Residue replacements in a minibinder directed at a DinB superfamily protein

The target is a DinB superfamily protein from Bacillaceae, and the sequence used here may represent a single domain of it. The site is largely helical, with strand and loop segments also contributing, and it presents a mixture of aromatic side chains, histidines and charged groups. The binder is a minibinder of 63 residues with three helices. All structures and binding effects described here are computed, and none has been measured.

Target sequence: MTKEEIRQAHLGYLNWIDSLSKLNEEKANTPYKTGKWSPNEIIMHLAEWDRFTLVQRIPSMREGEKLEAFPNFEAFNAKAATLAHEQTFKETLSYAKQQRQKIMEQLEAITEVEWDKVFYIGDHKETIRNYFTSFVEHDYHHRVQISTE

Starting design: MMTLEELKEIFERKKEELREKYAKELGGEEGRDNLFPYEPYLAAINELRAVYEYLKAKIEEAQ

Predicted starting complex, target first:
């Protein structure tokens, strides 16, 4: 995806987050399918990976840098679900919007040429462009889970 | 010559095949719902995406 296409996808994500305010707290805390996450858990999961990316990834995404492998994502996701249970869905939506807006601000400051500079996550080659293209794809994966009910 | 539309359809199908492959590797028959932070999956998707962009550019040059 181009930098502009990714920016537009993040704007779409923010609009999607706003649209979820119509879900009441009871529906938001009901799993979208038996044995799966609730909308509140899904949004907090997205928001916590946004926070991780903002704090642990974006500052270090520079040519030749070797970043640590991702944390144990099962433990990370379980913690995100616990955090969702400690607040209202309205609070989760506000937090998710704030984290994504911060990511958008950081990405805007990064020049197009830097988007294709190679760095590493663990032993794997990565770029800002590829990371955030996969990020957008992950967003749509979860958006379908909420909207296909 | 393949159209951009046909190429995109193939790319989306291949992405789903990769997701299914790695989901089964991690979560067995039911698979795993979230693969975003799994580096082998991300590396495979990055390579598939590079091939897609190359072919897309070739089709665009021919139009």
């Amino acid at each position: 995806m181009t930098k502009e296409e990714i920016r537009q996808a993040h704007l779409g994500y923010l609009n999607w987050i706003d649209s979820l305010s119509k879900l009441n707290e009871e529906k938001a805390n009901t799993p979208y399918k038996t044995g799966k996450w609730s909308p509140n858990e899904i949004i907090m999961h997205l928001a916590e990976w946004d926070r991780f990316t903002l704090v642990q990834r974006i500052p270090s995404m520079r040519e030749g840098e070797k970043l640590e492998a991702f944390p144990n994502f099962e433990a990370f996701n379980a913690k995100a679900a616990t955090l969702a249970h400690e607040q209202t869905f309205k609070e989760t939506l506000s937090y998710a919007k704030q984290q994504r807006q911060k990511i958008m601000e950081q990405l805007e400051a990064i020049t197009e040429v830097e988007w294709d500079k190679v760095f590493y996550i663990g032993d794997h080659k990565e770029t800002i462009r590829n990371y955030f293209t996969s990020f957008v794809e992950h967003d749509y994966h979860h958006r379908v889970q909420i909207s296909t009910e | 010559m393949m159209t951009l539309e046909e190429l995109k359809e193939i790319f989306e199908r291949k992405k789903e095949e990769l997701r299914e492959k790695y989901a089964k590797e991690l979560g067995g028959e039911e698979g795993r719902d979230n693969l975003f932070p799994y580096e082998p999956y991300l590396a495979a998707i990055n390579e598939l995406r590079a091939v897609y962009e190359y072919l897309k550019a070739k089709i665009e040059e021919a139009q």

In the starting model, K15 on the binder's first helix and R49 on its third both form salt bridges with target E137. On the second helix, D33 pairs with target K36, and N34 hydrogen-bonds to target H45 and H138. The following loop sets F36 against target F135 and H138, and P37 against target W49, F70 and F73. The third helix runs past target H124, E126 and N130. Each candidate is made from, and compared with, the best design so far, called the parent. Replacements always refer to binder positions.

The first candidate, P40Q, is disfavored by the calculation. P40, early in the third helix, only grazes target H124, yet the glutamine variant cannot be placed on the target with confidence. So small a contact does not explain the result, and the proline may instead help to shape the start of the helix.

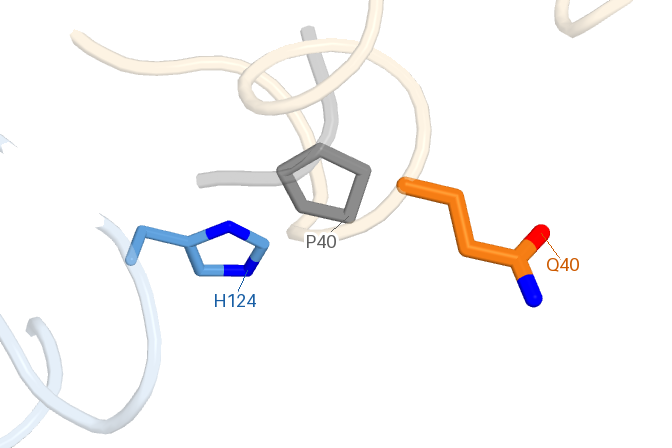
P40Q beside target H124, with the old side chain in gray, the new one in orange and target residues in blue. Only one of the repeated predictions is pictured each time, with dashes for its possible hydrogen bonds; a bond that most other predictions lack is treated as absent in the text.

With D33E, in the second helix, predicted binding is much stronger. The aspartate has a salt bridge with target K36 and a backbone hydrogen bond to target H141. The glutamate gives up that bridge, lies against target W37, and hydrogen-bonds to target H141 and Q145 and, through backbone, to H138. Elsewhere, binder R19 gains a salt bridge with target E137, binder R32 loses one with target E74, and binder N34 leaves target H45 and H138 for F73 and N77. The gain may therefore reflect a resettling of the whole interface as much as the longer side chain. This candidate becomes the parent.

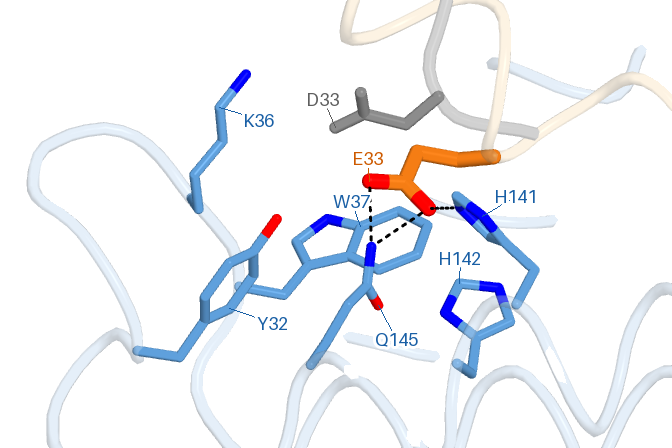
D33E with target K36, W37, H141, H142 and Q145.

N46E, in the third helix, ranks far lower. The asparagine hydrogen-bonds to target E126 and the backbone of target K125 while resting against target N130, whereas the glutamate variant has no reliable pose. A carboxylate cannot donate hydrogen bonds as an amide does, and it would bring negative charge close to E126, which probably accounts for the loss.

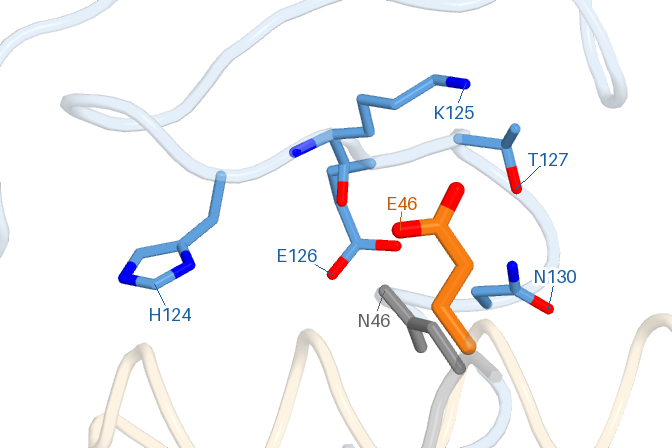
N46E with target H124, K125, E126 and N130.

The combination of L26V, G27D and L42R is expected to hurt. Valine keeps the leucine's contact with target F73 at the end of the first helix, but the adjoining loop aspartate, replacing a glycine with no lasting contact, sits near the like charge of target E74. In the third helix, R42 loses the leucine's packing on target F70, retains H124, and adds a salt bridge to target E126 and hydrogen bonds to target S134 and the N130 backbone. These new polar contacts do not rescue the candidate, although the cost cannot be assigned to any one replacement.

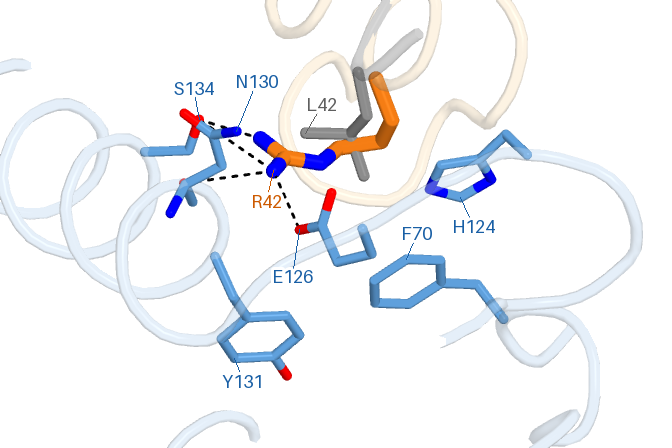
L42R with target F70, H124, E126, N130 and S134.

E39P, at the start of the third helix, is strongly disfavored. The glutamate lies against target A69, F70 and H124 and hydrogen-bonds to the F70 backbone, while proline keeps only the packing on F70 and H124. Binder Y38 gains contact with target F73, but binder F36 leaves target F70, and binder N46 and R49 lose their bonds to the target backbone. The rigid ring, which offers no side-chain hydrogen bond, may shift the way the entire helix sits.

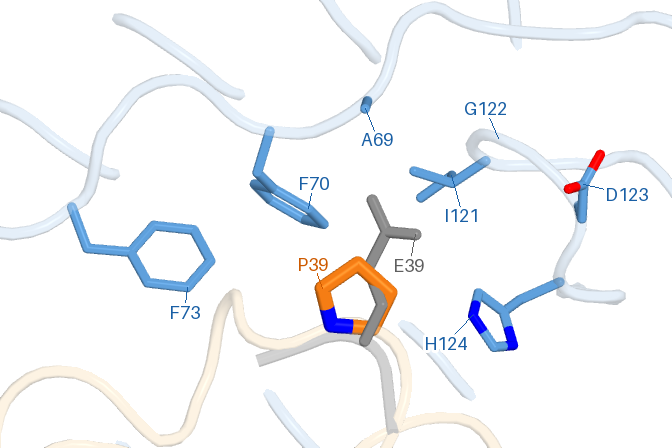
E39P with target A69, F70, I121 and H124.

K21E leaves predicted binding essentially unchanged. Neither residue at this first-helix position makes a sustained contact with the target, which is consistent with a charge reversal passing unnoticed. The parent is retained.

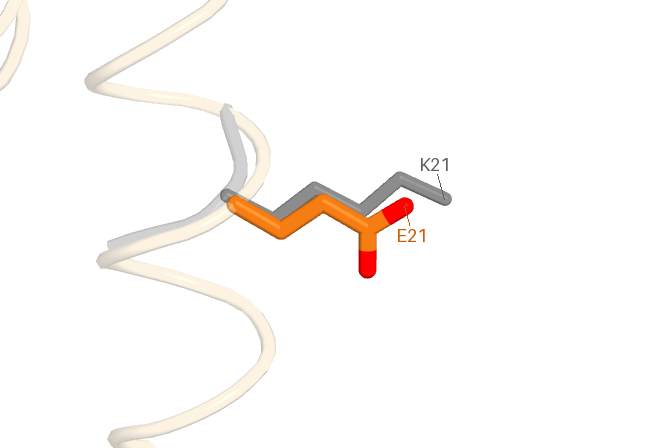
K21E, with no target residue near enough to be drawn.

A candidate carrying E39D, L42S and N46W is expected to be a much weaker binder. It yields no trustworthy complex, so only the parent's contacts can guide interpretation. Aspartate shortens the side chain that reaches the target F70 backbone, serine removes most of the nonpolar surface against target F70 and H124, and tryptophan puts a bulky ring where an amide bonds to target K125 and E126. Any of these third-helix changes could be responsible.

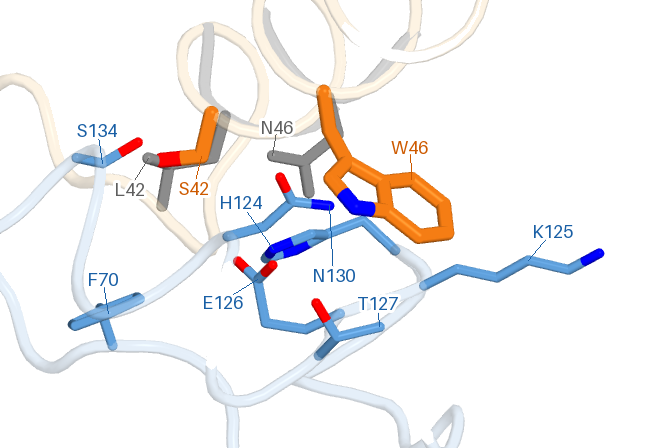
N46W and L42S laid onto the parent's pose, with target F70, H124, K125, E126 and N130.

K21E, P37M and E39S together are favored by the calculation. Position 21 remains out of contact. In the loop, methionine occupies the same target aromatics as proline, W49, F70 and F73, and its flexible, nonpolar side chain may fit their rings more closely. Serine gives up the glutamate's contacts with target A69 and F70 but touches and hydrogen-bonds to target H124, while binder F36 loses contact with target F70. Since K21E alone is neutral, the gain probably comes from M37, S39 or both. All three replacements pass into the new parent.

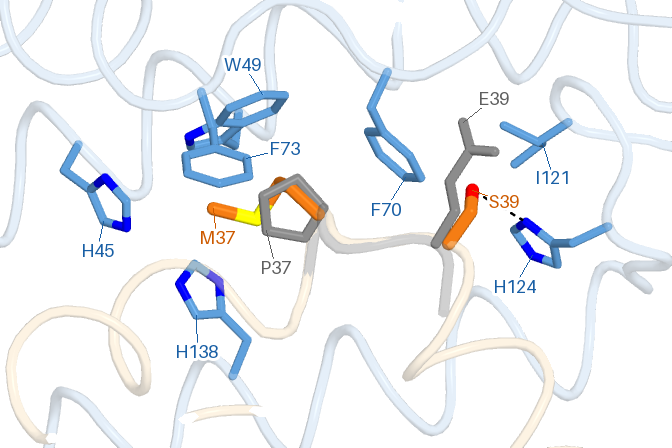
E39S and P37M with target W49, F70, F73 and H124.

Predicted binding is far weaker with F36L, S39R and L42Y, and the model finds no dependable placement. In the parent, loop residue F36 lies against target E137, H138 and H141, S39 bonds to target H124, and L42 fits against target F70 and H124. Losing an aromatic ring beside the histidines may be costly, as may crowding H124 with two larger side chains, but the effects are not separated.

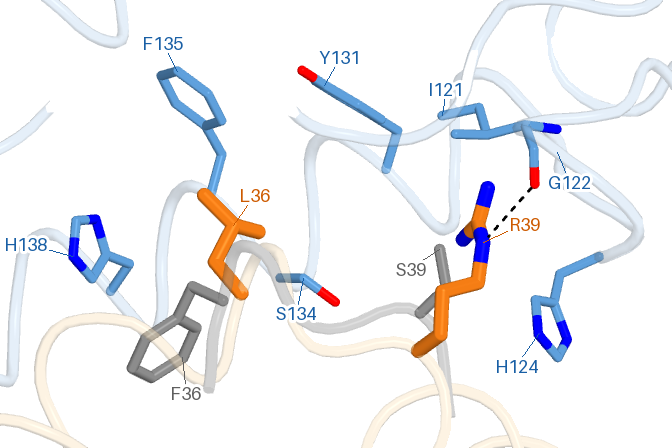
F36L and S39R with target I121, H124, S134, F135 and H138.

E29A, N34F and M37N in combination also rank far lower, with the position of the binder left uncertain. E29 merely brushes target K36, so its removal seems the least likely cause. Phenylalanine cannot reproduce the hydrogen bond from N34 to target N77, and asparagine at position 37 offers a short, polar group to target W49, F70 and F73. Both are plausible liabilities.

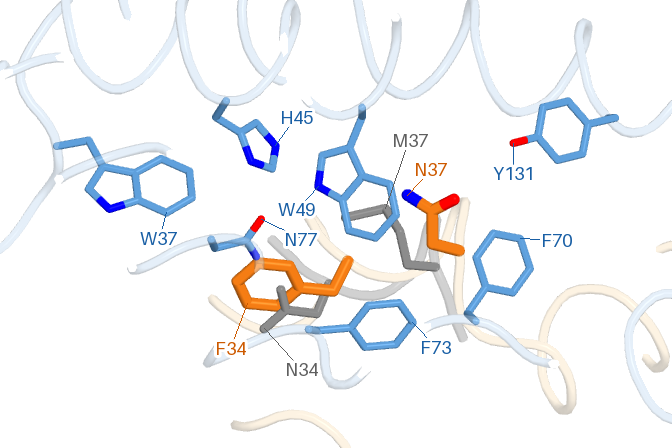
M37N and N34F with target W49, F70, F73 and N77.

The calculation is indifferent to R32K, and the parent stays. Both side chains at this second-helix position make only marginal contact with target H141. Binder E30 gains a salt bridge with target K36 and binder E33 a backbone hydrogen bond to target H138, while the bridge from binder R19 to target E137 and the bond from binder E33 to target H141 disappear. These exchanges either balance or matter little.

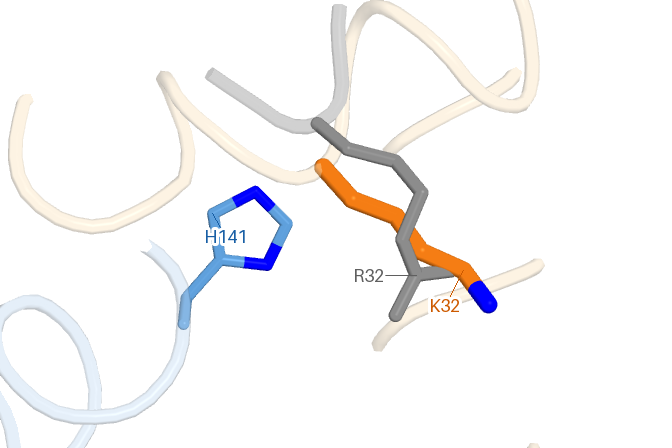
R32K beside target H141.

R49E, in the third helix, is expected to hurt greatly. The arginine forms a salt bridge with target E137, hydrogen-bonds to target S134 and the N130 backbone, and lies along target T133. No convincing pose emerges with glutamate, which lacks the arginine's donor groups and would presumably be repelled by E137.

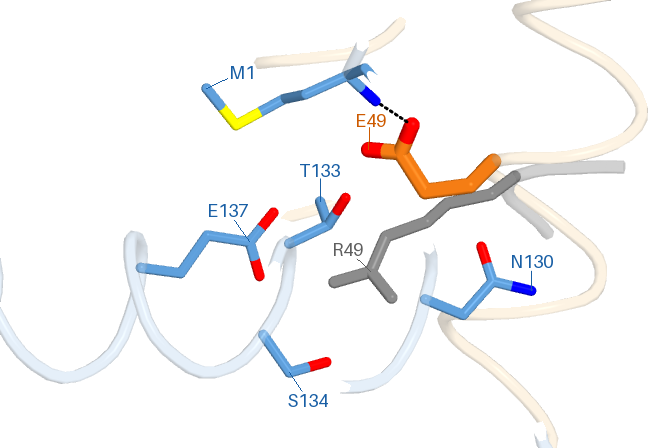
R49E with target N130, T133, S134 and E137.

The calculation strongly disfavors the set E33N, S39P and E47A. N33 preserves the hydrogen bonds to target H141 and Q145 and adds contacts with target W37, H138 and H142, while position 47 stays clear of the target. P39 touches target F70, I121 and H124 but loses the serine's hydrogen bond. Binder M37 moves from target F70 and F73 to F135 and H138, and binder L42 loses target F70 as binder Y38 gains it. The earlier result for E39P makes proline the leading suspect, though it is not isolated here.

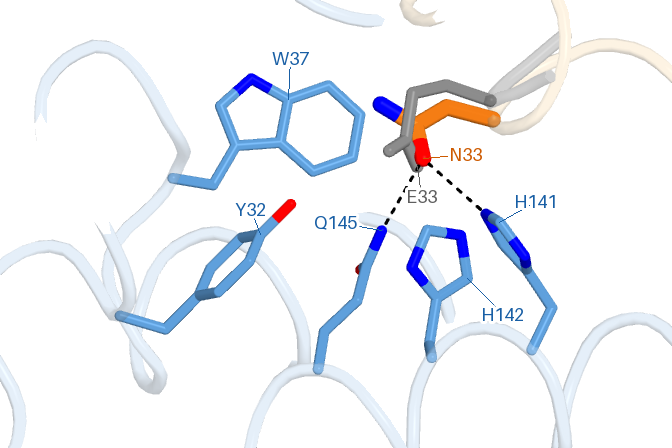
E33N with target W37, H141, H142 and Q145.

With R19S, E33H and R49Y, the design is expected to be a much weaker binder, and its pose is unresolved. Binder positions 19 and 49 both lose the positive charge that pairs with target E137, and an imidazole replaces the carboxylate bonded to target H141 and Q145. The loss of R49 could be sufficient, but the other two replacements may contribute.

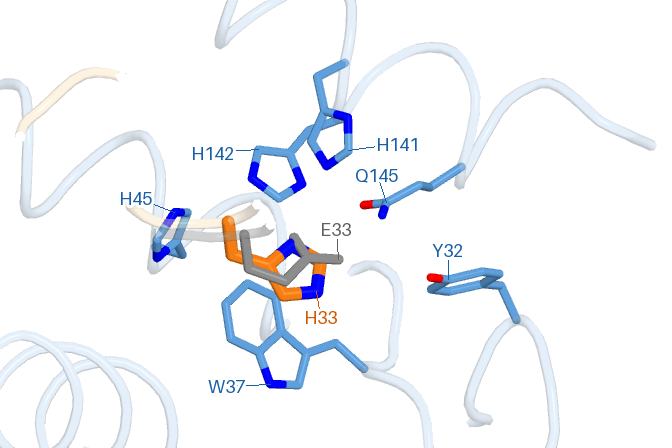
E33H with target W37, H141, H142 and Q145.

R49K ranks far below the parent. Lysine conserves the charge facing target E137, yet the complex is no longer modelled with confidence. Charge alone thus appears insufficient. The broad guanidinium group of arginine can donate hydrogen bonds in several directions, and it may be needed to engage target N130, S134 and E137 at once.

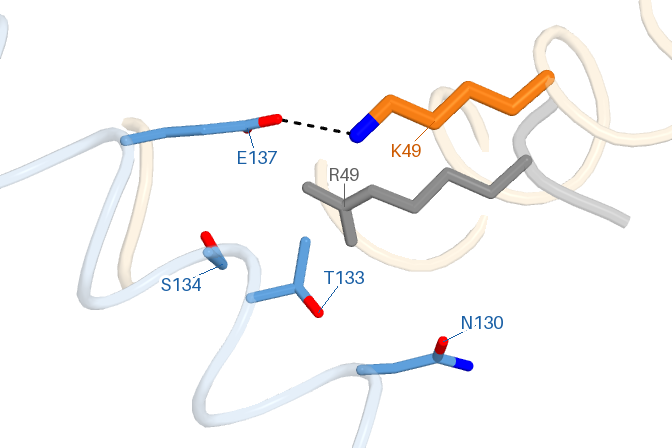
R49K with target N130, T133, S134 and E137.

For R49L, predicted binding is again much weaker, with no well-defined pose. Leucine could in principle pack against target T133, but it supplies neither the salt bridge nor the hydrogen bonds. Taken with the glutamate and lysine variants, this suggests a specific need for the reach and polar geometry of arginine.

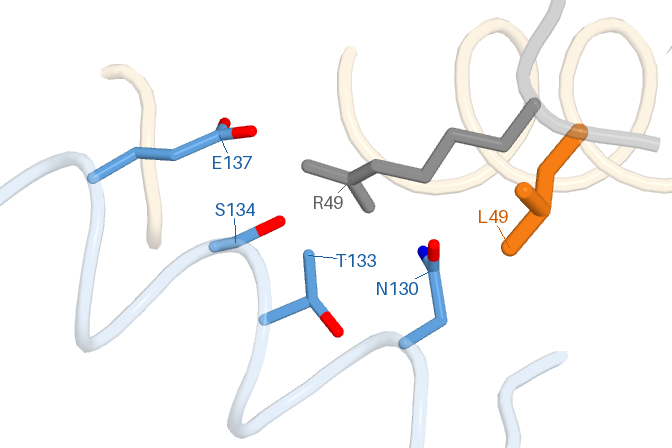
R49L with target N130, T133, S134 and E137.

K15E, in the first helix, is disfavored. A salt bridge with target E137 becomes a close approach of two negative charges, the likely source of the penalty. Binder E33 also trades its hydrogen bond to target H141 for contact with H142. Unlike the same replacement at position 21, this one faces an acidic target residue directly.

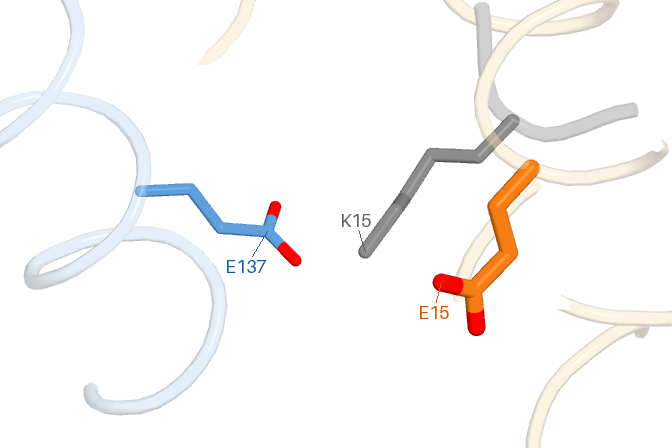
K15E beside target E137.

N34F on its own ranks much lower. The phenylalanine still lies against target F73 but loses the asparagine's hydrogen bond to target N77. The salt bridge from binder R19 to target E137 also disappears, although it does so in R32K without a net penalty. The missing amide bond or the added bulk is therefore the likelier explanation, and N34F could by itself account for the earlier result with E29A and M37N.

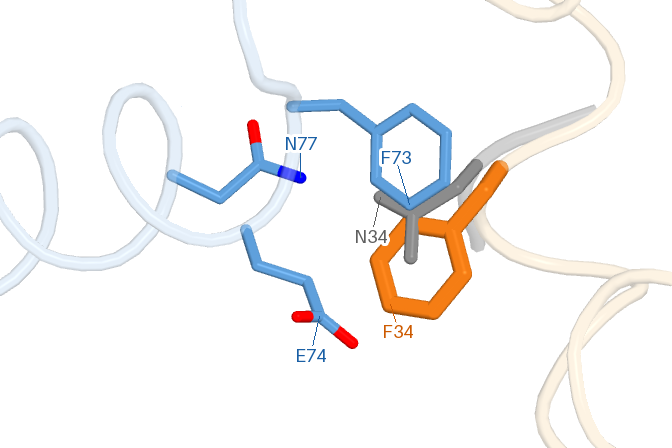
N34F with target F73, E74 and N77.

E33D is favored by the calculation and gives the new parent. The aspartate keeps the glutamate's hydrogen bonds to target H141 and Q145 and adds packing against H142, while binder E30 forms a salt bridge with target K36. Each added contact also appears in candidates that bring no gain, so neither fully explains the result. The replacement restores the starting residue, but with different contacts and with E21, M37 and S39 now present. The preferred length of this acidic side chain apparently depends on the rest of the binder.

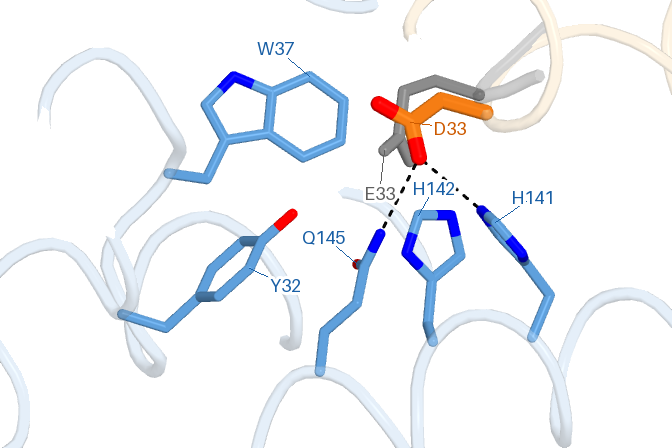
E33D with target W37, H141, H142 and Q145.

This candidate is the best design overall. It differs from the start only by K21E, P37M and E39S, has a confidently modelled interface, and is expected to be a much stronger binder.

Final design: MMTLEELKEIFERKKEELREEYAKELGGEEGRDNLFMYSPYLAAINELRAVYEYLKAKIEEAQ

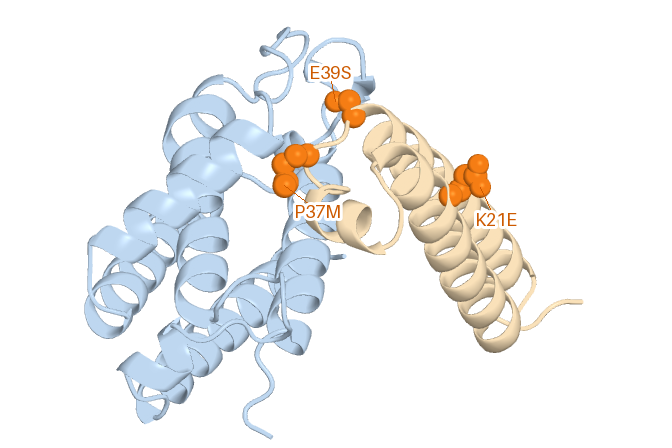
The final complex, with the target in pale blue, the binder in pale orange and the side chains that differ from the start as orange spheres.

Against this target, the predictions favor positive charge around target E137, above all arginine at binder position 49, supported by lysine at 15. Binder R19 joins them, though its bridge seems less critical. Asparagine is preferred at binder positions 34 and 46, where it bonds to target N77 and to target K125 and E126, respectively. Binder position 33 suits an acidic residue facing target H141 and Q145, with aspartate preferred in the final context. The target's W49, F70 and F73 are best served by nonpolar packing from binder M37, L42 and L26, with binder F36 against target H138 and a small hydrogen-bonding serine at 39 beside target H124, although these choices are tested only in combinations. Binder positions 21 and 32 tolerate the replacements tried. The predictions argue against acidic side chains facing target E126 or E137, proline at binder position 39, glutamine in place of P40, phenylalanine at 34, and even the conservative exchange of R49 for lysine.